Engineer: The target is a HicB-like antitoxin domain protein from a Candidatus Rokubacteria bacterium, and the site lies across its strands and adjoining loops.

Target: MPDDVEYKGWVIAAYSYPSDFGRWRPRAVVRIVAEGRLCIQAVPAPLDVTRATQEDAHAYAIEMAMKWIDEKG

Starting nanobody: QVQLVESGGGLVQAGGSLRLSCAASGFTSDILAMGWYRQAPGKQRELVAAIDRGGITYYADFVKGRFTISRGNAKNTVYLQMNSLSVEDTAVYYCATYVLDPEYFDPDTYWGQGTQVTVSS

Analyst: Every structure and outcome here is a computational prediction, with no assay behind it. Numbering is sequential along each chain, and residues are the nanobody's unless marked as the target's.

Engineer: Is binding preserved, improved or reduced with valine in place of Arg53, histidine in place of Gly54 and isoleucine in place of Tyr98?

Analyst: Greatly reduced, in the prediction. In the parent sequence, Arg53 in CDR2 hydrogen-bonds to target Tyr15, and Tyr98 in CDR3 covers target Leu38 and Ile40. The variant has no reliable pose to show which loss matters.

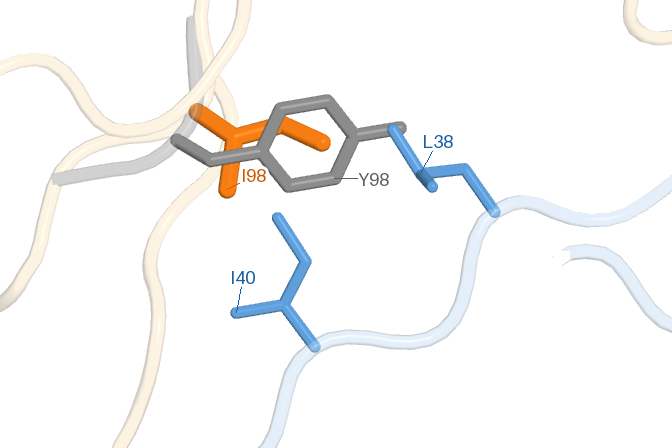
Isoleucine in place of Tyr98 near target Leu38 and Ile40, with the old side chain gray, the new orange and the target's residues blue. The close-ups each come from a single predicted structure, whose polar contacts are dashed; the description keeps to bonds found in a majority of the models.

Engineer: Is binding lost with phenylalanine in place of Arg53, leucine in place of Tyr98 and isoleucine in place of Phe105?

Analyst: Yes, predicted binding declines sharply. The pose is uncertain, but CDR3 gives up two aromatic rings, including the one against target Pro44.

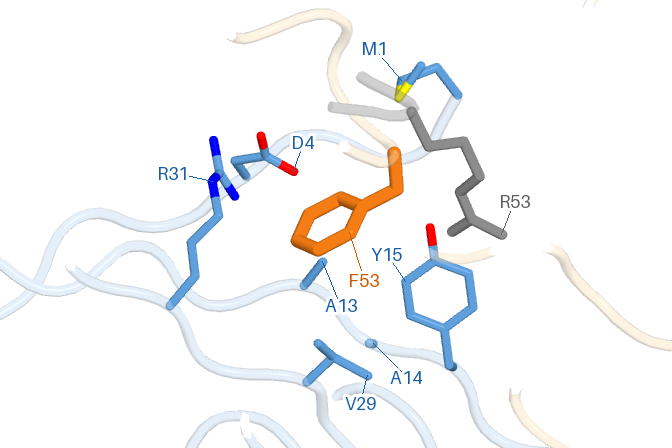
Phenylalanine in place of Arg53, near target Tyr15 and Arg31.

Engineer: Is it favourable to put proline in place of Arg53, arginine in place of Gly54 and leucine in place of Tyr58?

Analyst: No, unfavourable as modelled. No dependable pose emerges, though CDR2 loses side chains that hydrogen-bond to target Tyr15 and Arg31.

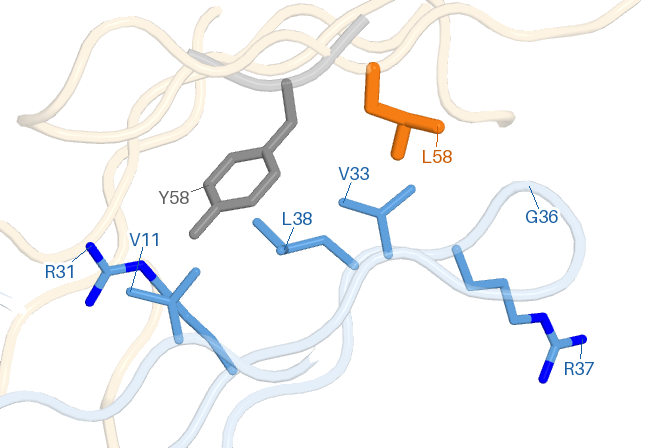
Leucine in place of Tyr58, near target Arg31, Val33 and Leu38.

Engineer: Rate leucine in place of Ala33, asparagine in place of Asp52 and leucine in place of Gly54 for affinity.

Analyst: Strongly negative, by prediction. Asparagine lacks the charge for Asp52's salt bridge to target Arg31, and the leucines may crowd the interface, though the geometry is unresolved.

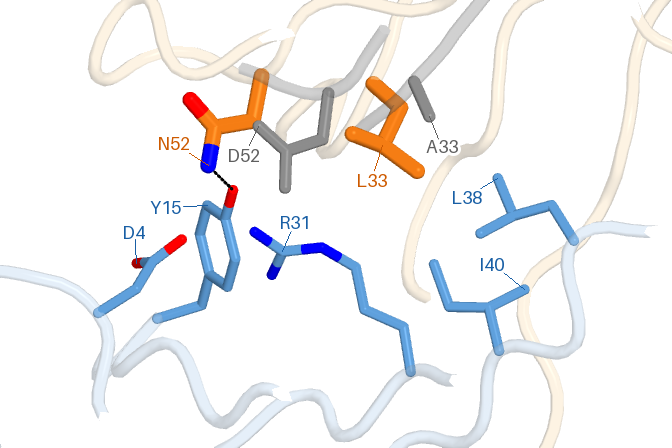
Asparagine in place of Asp52 and leucine in place of Ala33, near target Arg31 and Leu38.

Engineer: Would you keep phenylalanine in place of Leu32, arginine in place of Ile56 and tryptophan in place of Phe105?

Analyst: Drop them; predicted binding suffers. Arg56 gains salt bridges to target Asp4 and Glu6, and Trp105 reaches target Arg27. Perhaps outweighing that, Arg56 approaches the like-charged target Arg31, and position 32 in CDR1 leaves target Tyr15.

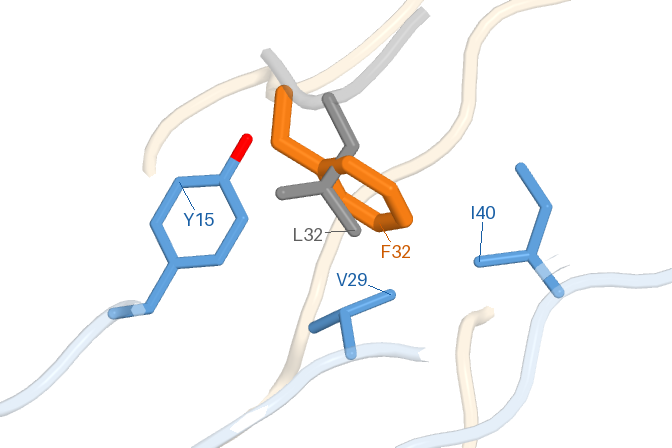
Phenylalanine in place of Leu32, near target Tyr15, Val29 and Ile40.

Engineer: How does binding fare with phenylalanine in place of Leu100, glutamate in place of Asp101 and asparagine in place of Pro107?

Analyst: Predicted binding is reduced. Leu100 rests against target Tyr15 and Arg27, and Pro107 against target Ile40 and Gln41. Bulk and polarity, respectively, may fit poorly, but no firm pose confirms it.

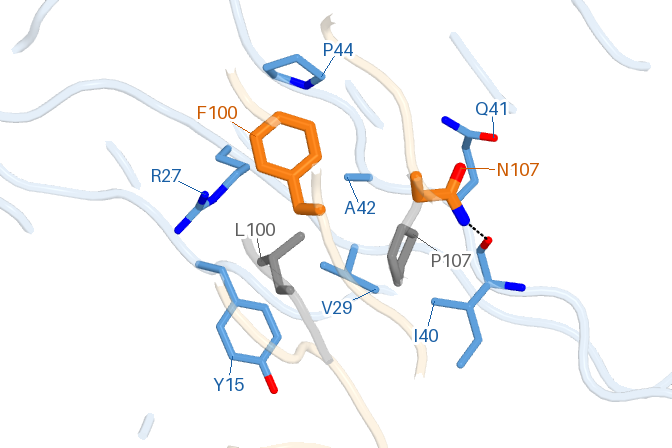
Phenylalanine in place of Leu100 and asparagine in place of Pro107, near target Tyr15 and Ile40.

Engineer: Is binding lost with methionine in place of Asp30, lysine in place of Asp52 and leucine in place of Pro107?

Analyst: Yes, computed binding declines. Lys52 could repel target Arg31 where aspartate attracts it, although its placement is uncertain.

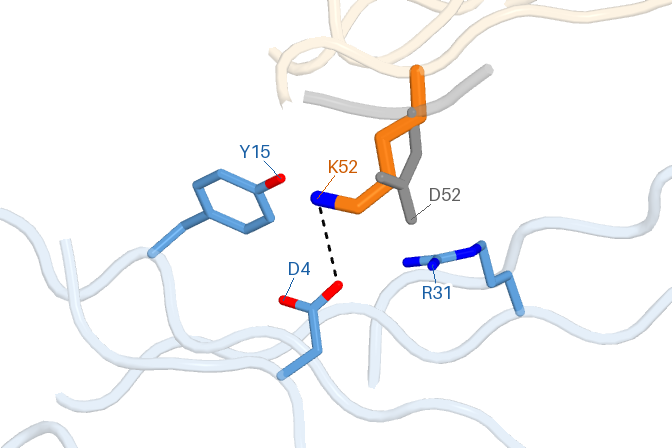
Lysine in place of Asp52, near target Asp4 and Arg31.

Engineer: Are glutamate in place of Asp52, lysine in place of Ile56 and aspartate in place of Leu100 favourable?

Analyst: No, they are predicted to be unfavourable. Glu52 keeps its charge, but Asp100 trades away nonpolar surface that meets target Tyr15. Without a trustworthy pose, the cause stays open.

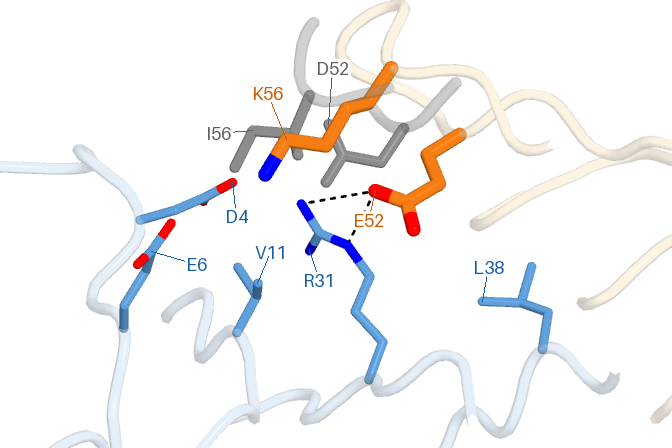
Glutamate in place of Asp52 and lysine in place of Ile56, near target Asp4 and Arg31.

Engineer: Rate threonine in place of Ala50, leucine in place of Phe105 and arginine in place of Pro107.

Analyst: Very negative for expected affinity. The pose is unsettled, but charge may suit target Ile40 badly, and leucine may cover target Pro44 less well than a ring.

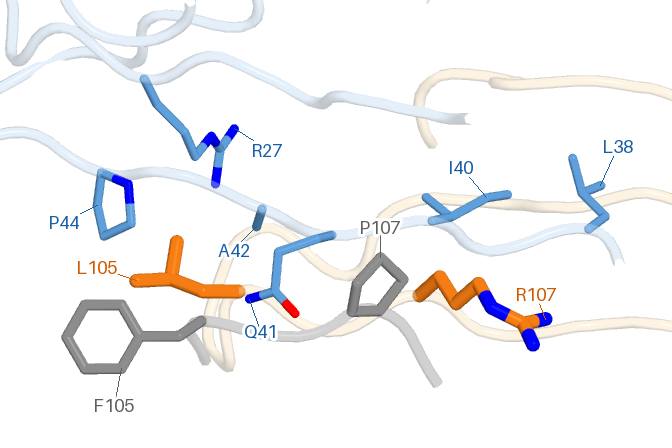
Leucine in place of Phe105 and arginine in place of Pro107, near target Ile40 and Pro44.

Engineer: Keep or drop leucine in place of Ile56, glycine in place of Asp106 and leucine in place of Pro107?

Analyst: Drop them; modelled binding suffers. Adding glycine while removing proline could loosen CDR3 beside target Ile40 and Gln41, though no reliable structure shows this.

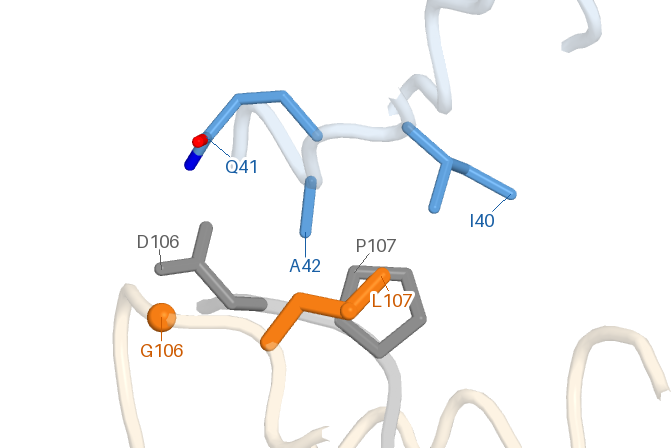
Leucine in place of Pro107 and glycine in place of Asp106, near target Ile40 and Gln41.

Engineer: Is binding preserved, improved or reduced with valine in place of Leu32, asparagine in place of Arg53 and valine in place of Pro107?

Analyst: Improved, in the prediction, so this becomes the parent sequence. Val107 adds target Ala42, Val32 exchanges target Val29 for Ile40, and Asn53 retains the hydrogen bond to target Tyr15. Tyr98 gains one to the backbone of target Leu38. Compact side chains may sit better on these strands, but no substitution can be credited alone.

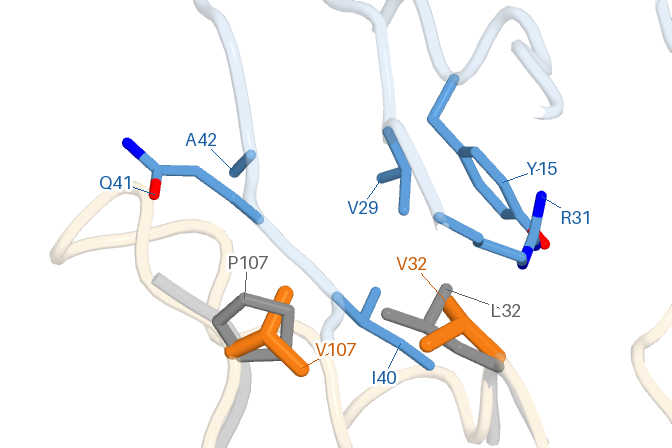
Valine in place of both Pro107 and Leu32, near target Tyr15, Ile40 and Ala42.

Engineer: Is binding lost with histidine in place of Asn53, proline in place of Tyr98 and valine in place of Leu100?

Analyst: Yes, predicted binding falls steeply. Positions 53 and 98 lose their hydrogen bonds, the nanobody shifts, and framework Tyr37 lets go of target Arg37 and Leu38.

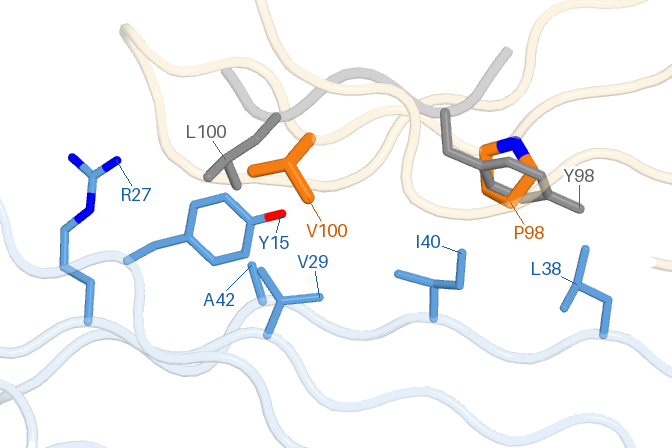
Valine in place of Leu100 and proline in place of Tyr98, near target Val29 and Ile40.

Engineer: Are lysine in place of Gly54, tryptophan in place of Tyr58 and leucine in place of Val107 favourable?

Analyst: No, unfavourable as computed. Lys54 gains a salt bridge to target Asp4, but Leu107 misses target Gln41 and Ala42, and Trp58 trades target Leu38 for Arg31.

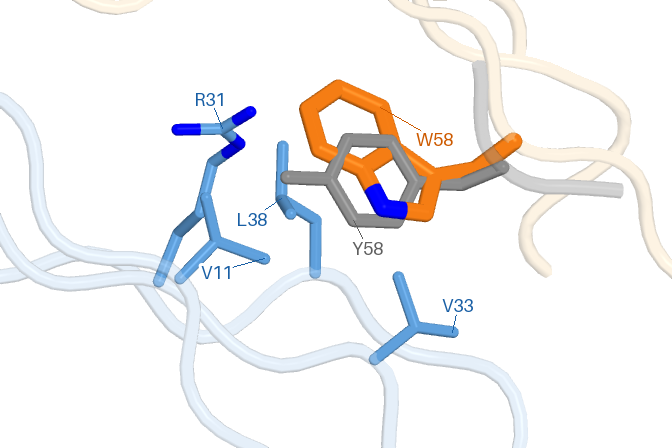
Tryptophan in place of Tyr58, near target Arg31 and Val33.

Engineer: Rate lysine in place of Ala33, methionine in place of Asn53 and lysine in place of Tyr58.

Analyst: Strongly negative for predicted affinity. With no credible pose, I can only infer that lysines suit the surface around target Leu38 poorly and that methionine forfeits the bond to target Tyr15.

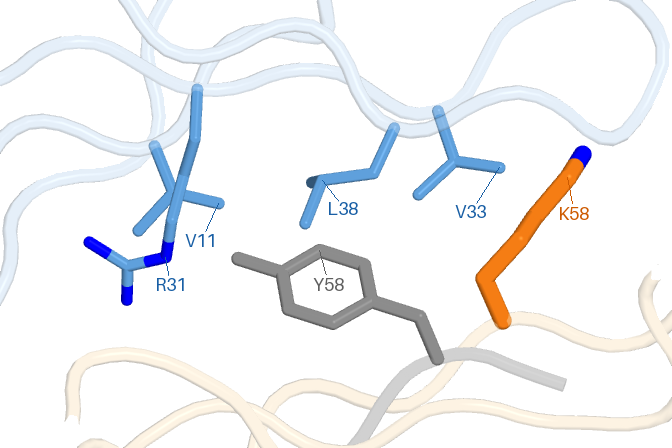
Lysine in place of Tyr58, near target Arg31 and Leu38.

Engineer: Would you keep leucine in place of Val32, glutamine in place of Tyr98 and leucine in place of Val107?

Analyst: Drop them; expected binding suffers badly. The pose is unclear, but polar glutamine probably cannot match a ring over target Leu38 and Ile40.

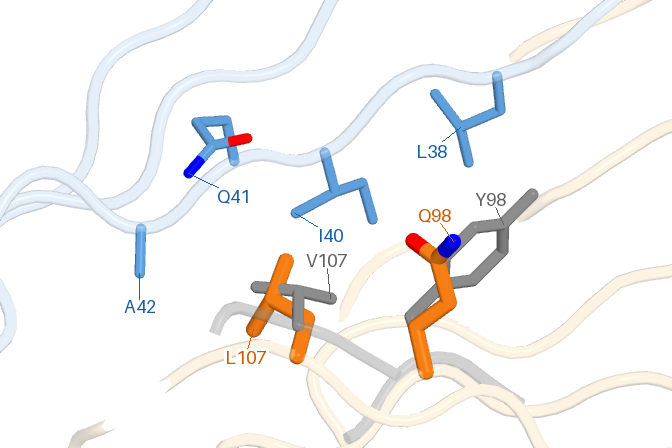
Leucine in place of Val107 and glutamine in place of Tyr98, near target Leu38 and Ile40.

Engineer: How does binding fare with leucine in place of Ile56, glutamate in place of Tyr58 and glycine in place of Asp106?

Analyst: Predicted binding improves, making this the parent sequence. Glu58 forms a salt bridge with target Arg31, and Leu56 moves from charged target Asp4 to nonpolar target Val11. Gly106 only grazes the target, and Tyr98 loses its hydrogen bond. Leu56 and Gly106 also appear in an earlier losing variant, which hints at Glu58, but the backgrounds differ.

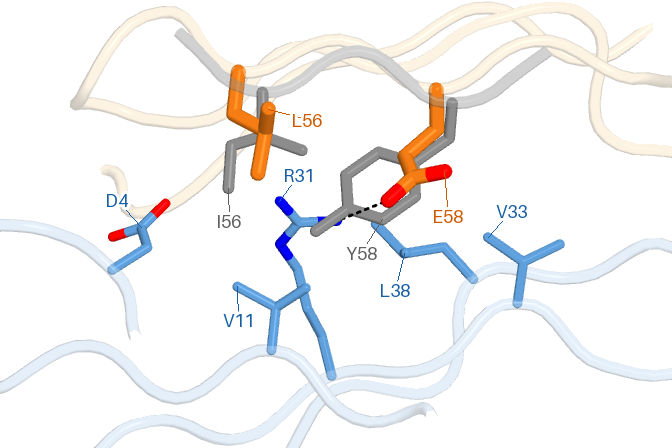
Glutamate in place of Tyr58 and leucine in place of Ile56, near target Val11 and Arg31.

Engineer: Is binding lost with tyrosine in place of Val32, alanine in place of Asp52 and lysine in place of Glu58?

Analyst: Yes, modelled binding drops sharply. Both salt bridges to target Arg31 vanish, and Tyr32's new hydrogen bond to it apparently cannot compensate.

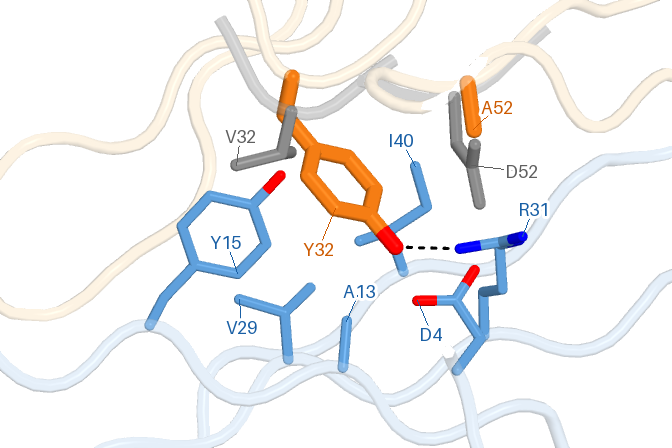
Tyrosine in place of Val32 and alanine in place of Asp52, near target Tyr15 and Arg31.

Engineer: Are serine in place of Leu56, methionine in place of Tyr98 and tyrosine in place of Leu100 favourable?

Analyst: No, highly unfavourable by prediction. The originals cover target Val11, Leu38 and Val29, respectively, so nonpolar packing may suffer, but the new contacts are undetermined.

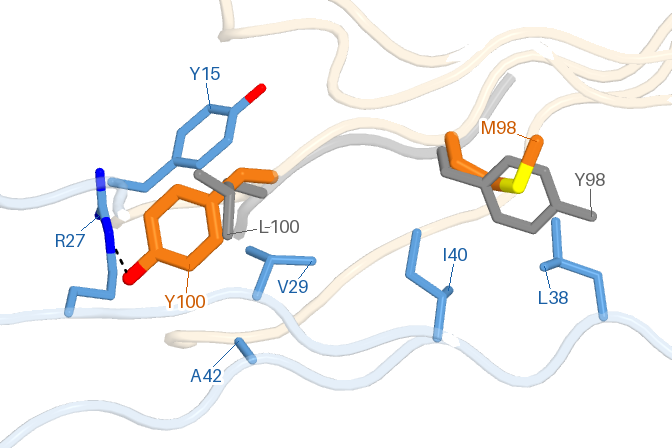
Tyrosine in place of Leu100 and methionine in place of Tyr98, near target Val29 and Leu38.

Engineer: Rate tyrosine in place of Asp30, phenylalanine in place of Leu56 and methionine in place of Val107.

Analyst: Very negative for computed affinity. Tyr30 finds no lasting partner, Phe56 adds target Arg31, Met107 loses target Ala42, and Val32 leaves target Val29. These modest changes don't fully explain the fall.

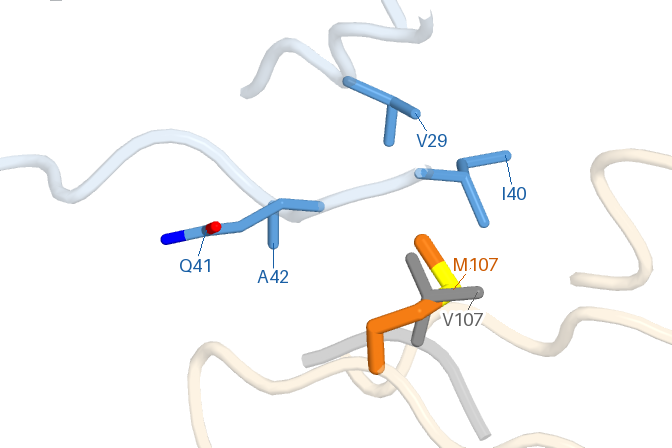
Methionine in place of Val107, near target Ile40, Gln41 and Ala42.

Engineer: Which design comes out best?

Analyst: The one carrying Val32, Asn53, Leu56, Glu58, Gly106 and Val107. It is predicted to bind far better than the start, with moderate confidence in its interface.

Final sequence: QVQLVESGGGLVQAGGSLRLSCAASGFTSDIVAMGWYRQAPGKQRELVAAIDNGGLTEYADFVKGRFTISRGNAKNTVYLQMNSLSVEDTAVYYCATYVLDPEYFGVDTYWGQGTQVTVSS

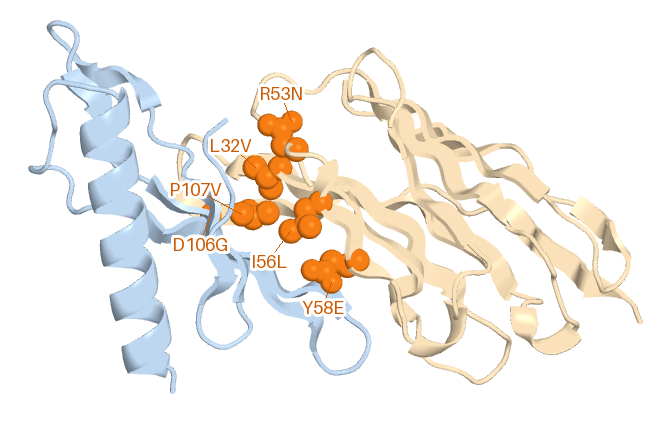
The final complex, with the target pale blue, the nanobody pale orange and substituted side chains as orange spheres.

Engineer: What does this target want from a binder?

Analyst: The predictions favour acidic side chains at 52 and 58 around target Arg31, tyrosine at 98 over target Leu38 and Ile40, and phenylalanine at 105 against target Pro44. They also favour modest aliphatic residues: Val32 and Leu100 on target Tyr15 and Val29, Leu56 on target Val11, and Val107 along target Ile40 to Ala42. Framework Tyr37 and Leu47 hydrogen-bond to the target's backbone.

Since substitutions come in groups, each preference is an inference. The predictions argue against replacing Tyr98 or Leu100, putting lysine at 52 or 58, enlarging Ala33 or Gly54, and using longer side chains at 107.